An exposed phenylalanine, beside a tryptophan on a helix near the N-terminus, marks one end of this binding site on a DUF427 domain-containing protein. The site continues across a proline-rich loop to the edge of a strand.

Target sequence: MAINLERQWFDGLAHLRYAATPKRISARLDGQTVLDTRDALLVYEPRRIVPWYAVPPDDLHLDLTEHDPAPVPELRAPVLPPHHNEWHTVPGRSLHLDGHGEVAFRPDEPELGGRVVVHWEPFEWLEEDEPVMGHPHDPFKRIDVLRSDRHVRVEVGGVTVAESSRPMMLVETSLPVRWYLPREDVRTDLLTPSETHTVCAYKGVASYLSADGAPDVAWFYPEPLHDALPVKDLVCFWRAATVFVDGEAVDTSMPGG

The 63-residue minibinder has two helices and a tail that includes a short strand.

Starting design: SIKEERDKFFDDLEEEYKEVIQEMKKEGKSDDEIFAAKMQKFQLFFDGYQYFSVASGNGVLPF

All structures and outcomes here are computed predictions, and none has been measured in a laboratory. Each mutant carries one swap in the binder and is compared with the working design, the highest-ranked version up to that point.

What does Y49→L do in the binder's second helix?

Predicted binding stays about the same, and Y49 is kept. The tyrosine hydrogen-bonds to the backbone of target V79 and L80 and rests against V79, P81 and P82. Leucine makes no lasting contact, so the contacts alone do not explain why it is tolerated.

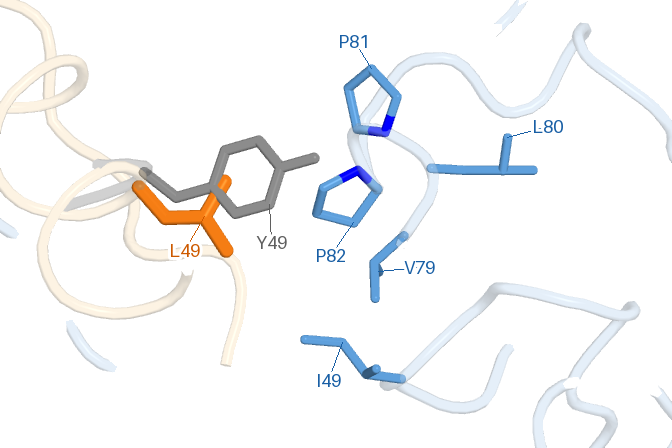
Y49→L near target V79, L80, P81 and P82, with the old side chain gray, the new one orange and target residues blue. In every panel, a dashed line is a polar contact in that particular model; some don't hold up in repeat predictions, and the text doesn't count them.

How does Y49→R fare at the same position?

The calculation disfavors it, so tyrosine stays. The mutant cannot be placed reliably on the target, leaving its contacts unknown. Since leucine is tolerated, the likely trouble is a charge introduced beside a largely nonpolar loop, more than the loss of tyrosine's hydrogen bonds.

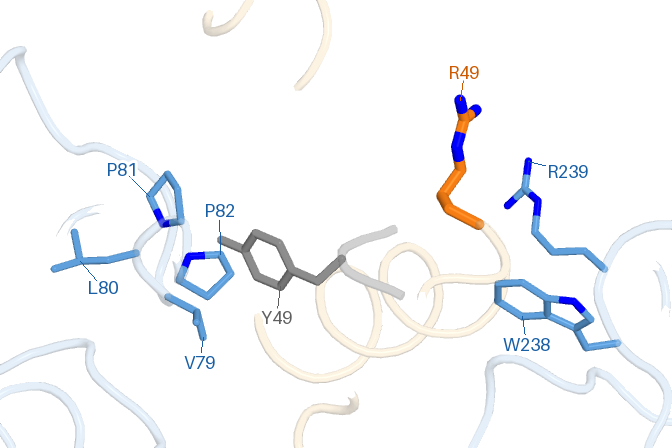
Y49→R laid onto the working design's pose, with target V79, L80, P81, P82, W238 and R239.

What follows from L61→M in the binder's tail?

The modelled interaction is essentially unchanged, and L61 remains. Both residues lie against target T198 and V199 and form a backbone hydrogen bond with V199. Methionine seems an adequate nonpolar substitute with nothing extra to offer.

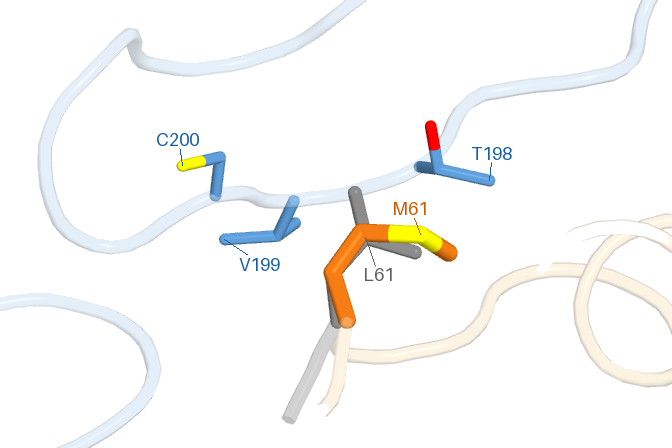
L61→M beside target T198, V199 and C200.

Does F63→W, at the binder's C-terminus, make a difference?

The calculation has no real preference, so F63 stays. Tryptophan preserves the contact with target L175 and adds a backbone hydrogen bond to H135, while binder D47 loses touch with target S253. These changes bring no net advantage.

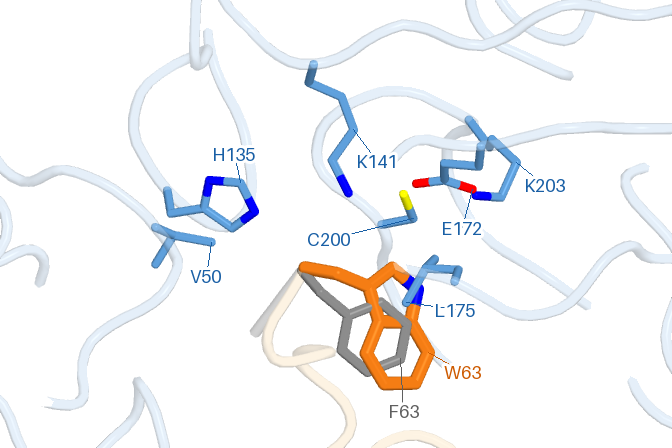
F63→W among target residues including H135, K141 and L175.

What is the effect of F42→L, midway along the second helix?

This swap is predicted to boost binding and enters the working design. Phenylalanine touches target W9, F10, L13, P78 and V79, whereas leucine keeps only W9, F10 and V79. Elsewhere, binder R6 and K18 gain packing against target H83 and R76, respectively, though binder Y49 loses its hydrogen bond to target V79. The smaller side chain may let the helices settle more comfortably.

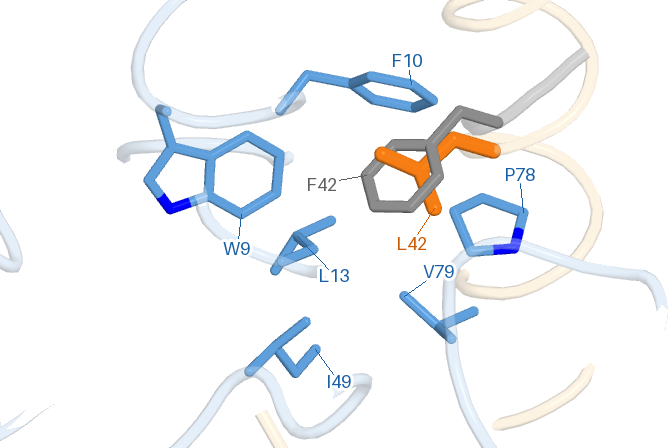
F42→L with target W9, F10, L13, P78 and V79.

How does the design respond to F52→S, farther along that helix?

The modelled interaction gets much weaker, and the swap is dropped. F52 has no persistent target contact, yet the serine mutant yields no dependable bound arrangement. One possibility is that the ring supports the binder's own fold in a way that a small polar group cannot.

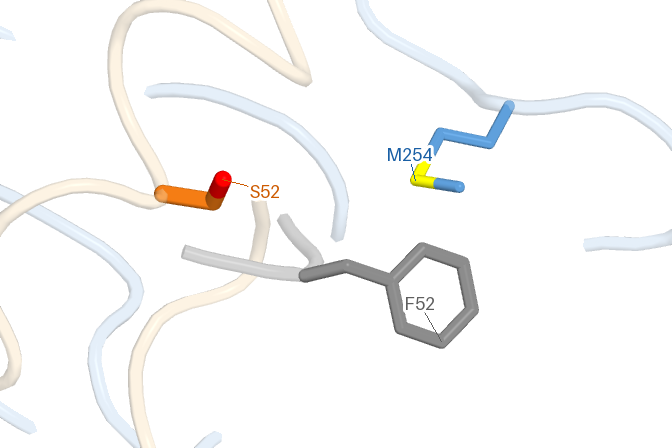
F52→S superimposed on the working design's pose, with target M254.

What happens with F46→L, also in the second helix?

It is predicted to diminish binding, so F46 is retained. Both side chains reach target I49 and L175, so no lost partner explains the result. The broad, flat ring probably fills this nonpolar patch better than a branched chain does.

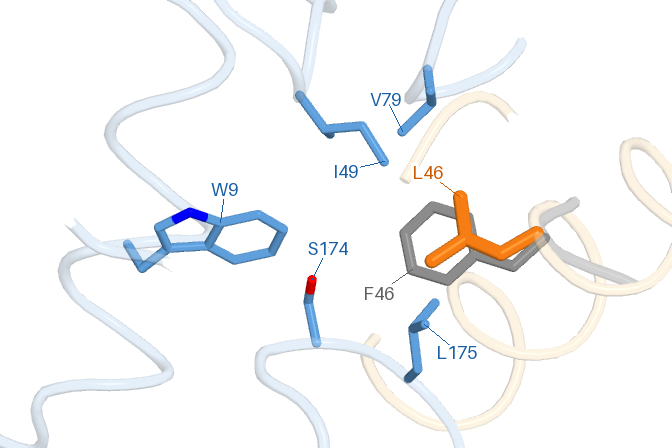
F46→L near target W9, I49, V79 and L175.

What does F63→W do now that the binder carries L42?

Here it is disfavored by the calculation, and F63 stays. As before, tryptophan keeps target L175 and adds a backbone hydrogen bond to H135. Some packing is gained elsewhere, but R6, E14 and Y17 in the binder's first helix lose packing against target H83, A77 and P78. The effect of a swap can evidently depend on the rest of the sequence.

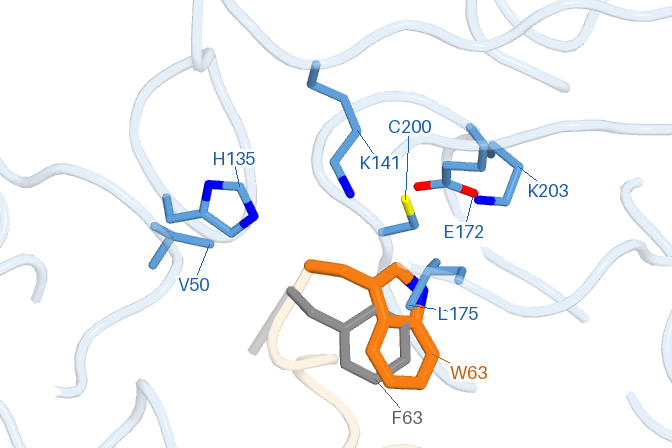
F63→W with target V50, H135, L175 and nearby residues.

How does G59→M play out in the binder's short strand?

Predicted binding weakens, and glycine is kept. Methionine maintains the backbone hydrogen bond with target V199 and adds side-chain contact with H197 and V199. However, binder R6 and K18 lose their packing against target H83 and R76, suggesting that added bulk here disturbs the fit of the first helix.

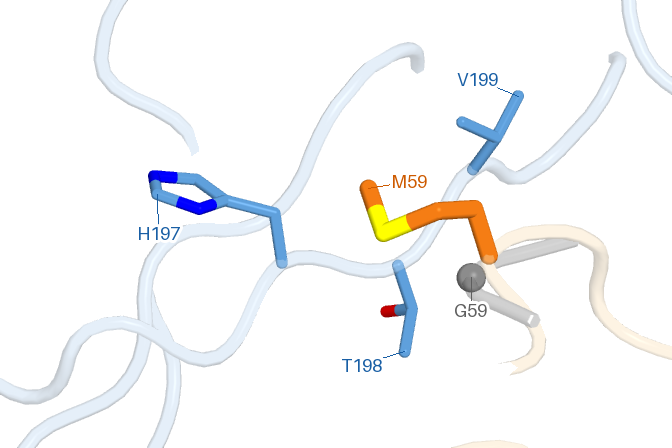
G59→M alongside target H197, T198 and V199.

What comes of K18→F in the first helix?

The modelled interaction gets stronger, and F18 joins L42 in the working design. Both lysine and phenylalanine lie against target R76, but lysine brings a positive charge close to another. An aromatic ring plausibly removes that repulsion and offers a face for arginine's flat guanidinium group. Binder F45 also regains contact with target P78.

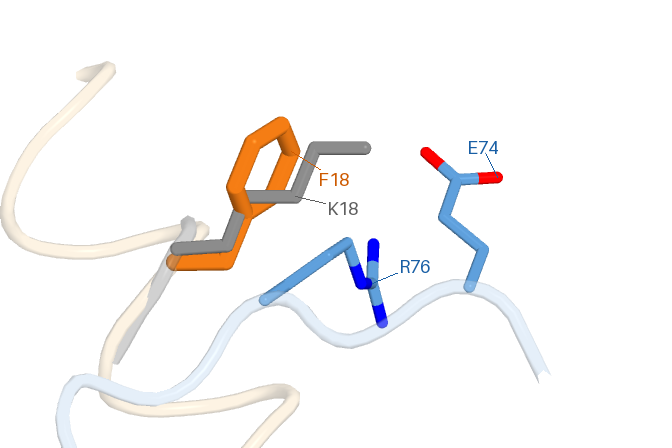
K18→F next to target E74 and R76.

Where does F10→V, earlier in the binder's first helix, lead?

The calculation disfavors this mutant, and it is set aside. The binder's phenylalanine sits against target P82, while valine only grazes P81 and H83. Binder Q43 and Y49 also lose hydrogen bonds to the target backbone. Aromatic rings pair well with proline, and valine is probably too short to take over.

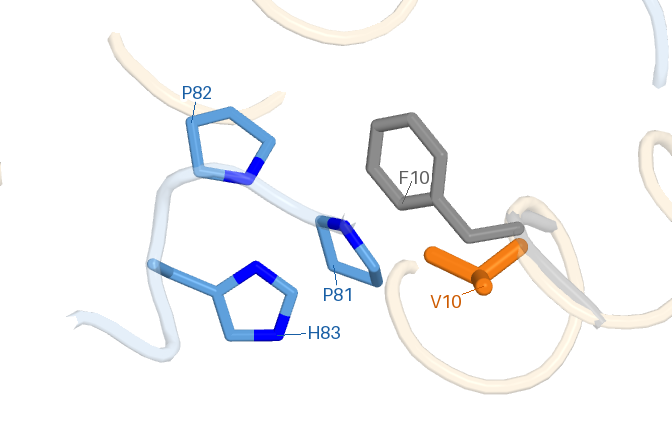
Binder F10→V by target P81, P82 and H83.

What does F35→K do near the start of the second helix?

It is expected to diminish binding and is not adopted. Phenylalanine covers target E6, R7 and F10. Lysine still reaches F10 and forms a salt bridge with target D11, but its charge lands near R7, and the binder shifts. The new ion pair apparently cannot repay the repulsion and lost packing.

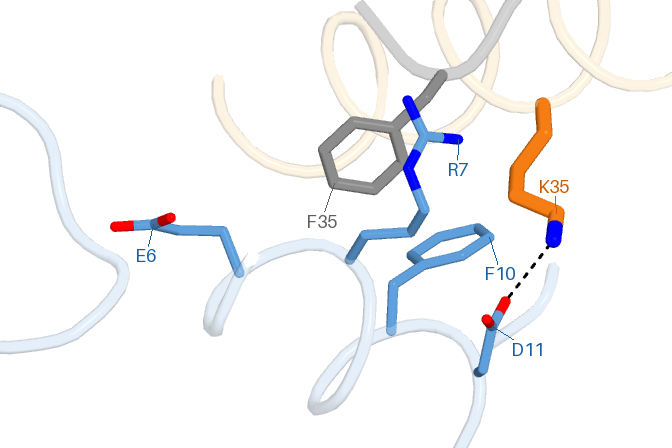
F35→K with target E6, R7, F10 and D11.

How does L42→W compare with the working design?

Predicted binding falls sharply, so L42 stays. Tryptophan reaches target L13, I49 and P78 in addition to leucine's partners. Yet binder F10 loses target P82, and binder Q43 and Y49 lose hydrogen bonds to the backbone of target S174 and L80. With leucine ranked above both phenylalanine and tryptophan, the likely lesson is that bulk here displaces other parts of the interface.

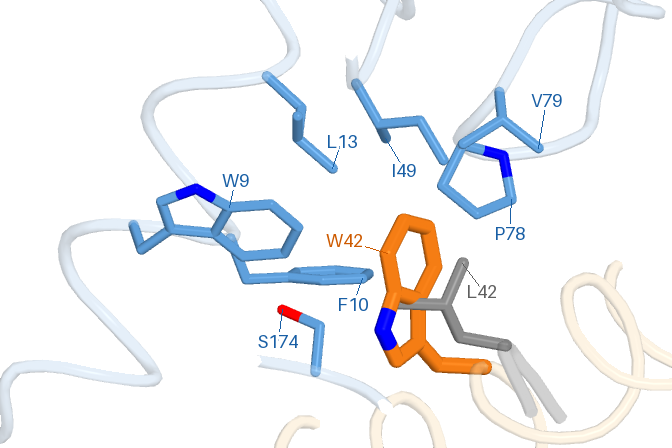
L42→W amid target W9, F10, L13, I49, P78 and V79.

Does M39→L in the second helix change anything?

The modelled interaction holds about level, and M39 is kept. Methionine rests on target F10, which leucine merely brushes. The binder shifts, with its F46 gaining target W9 and its E14 losing a hydrogen bond to target A77, among other changes that may cancel out.

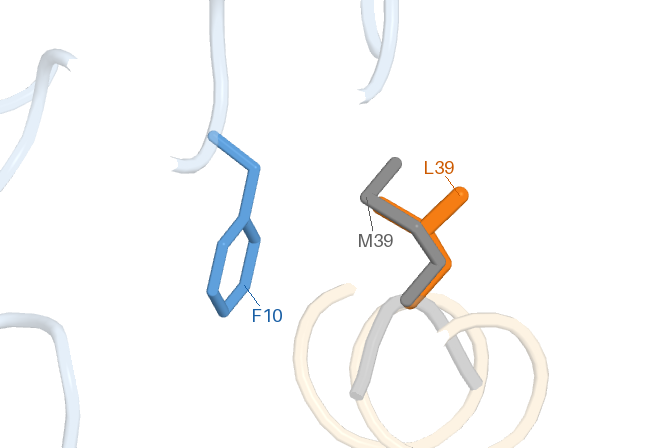
M39→L beside target F10.

What is the result of D32→L at the beginning of that helix?

The modelled interaction gets weaker, so D32 remains. Aspartate forms a salt bridge with target R7, whereas leucine hardly reaches it. Losing that charge pairing is the simplest explanation, although the binder's first helix also gives up contacts with target R76, P82 and H83.

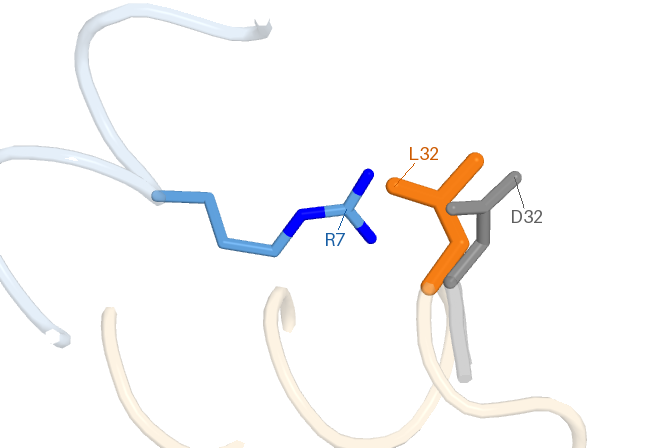
D32→L next to target R7.

How does S53→A fare, late in the second helix?

It is favored by the calculation and is carried forward. Either residue only skims target T198, but with alanine, binder G57 and N58 gain backbone hydrogen bonds with target H197, and binder L61 gains packing against target V199. Alanine suits helices better than serine does, so it may steady the helix end and align the tail with the target strand.

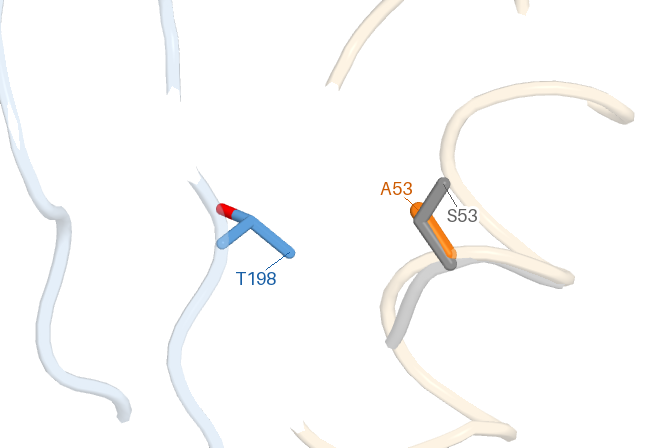
S53→A near target T198.

What about L44→Q in the middle of the same helix?

Predicted binding hardly moves, and L44 is retained. Leucine makes only glancing contact with target S253, and glutamine has no consistent partner. The position seems peripheral enough to accept either a nonpolar or a polar side chain.

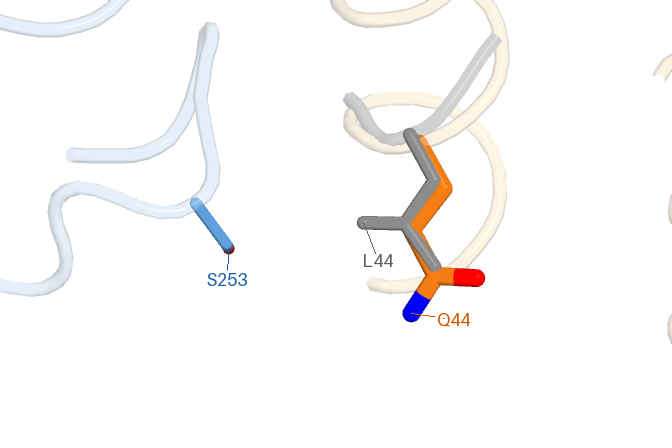
L44→Q near target S253.

The best design overall combines K18→F + F42→L + S53→A, and its predicted binding ranks far above that of the starting design.

Final sequence: SIKEERDKFFDDLEEEYFEVIQEMKKEGKSDDEIFAAKMQKLQLFFDGYQYFAVASGNGVLPF

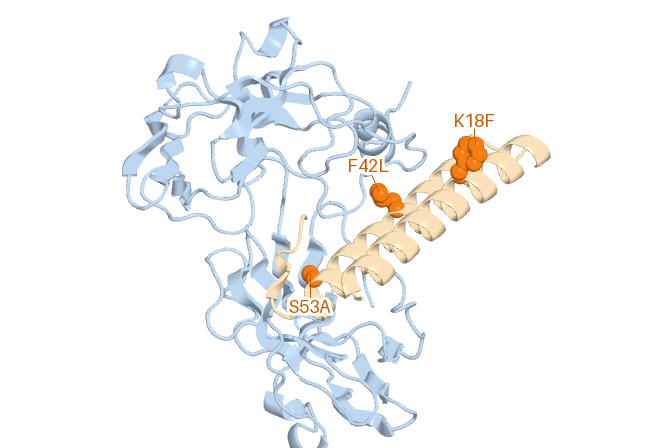
The final complex, with the target pale blue, the binder pale orange and the side chains changed by K18→F + F42→L + S53→A as orange spheres.

For this target, the predictions favor a nonpolar second-helix face with carefully sized side chains. That means leucine at binder position 42 against target W9, F10 and V79, phenylalanine at 46 against target I49 and L175, and phenylalanine at 35 over the target's N-terminal helix. On the first helix, they favor aromatic rings at 10 and 18, facing target P82 and R76.

Polar contacts surround this core in the model. Binder D32 and D47 pair with target R7 and R239, while binder E14, Q43 and Y49 hydrogen-bond to the target backbone, although leucine can replace Y49. The tail pairs with target H197 and V199, and the calculation prefers alanine at binder position 53 and glycine at 59. It also favors keeping F52, despite that residue's lack of a steady target partner.

The predictions argue against positive charge at binder positions 18, 35 and 49, against tryptophan at 42 (or at 63 alongside L42), and against removing the acid at 32. Extra local contacts are a poor guide on their own, because a larger side chain can gain them while the rest of the modelled interface loses its fit.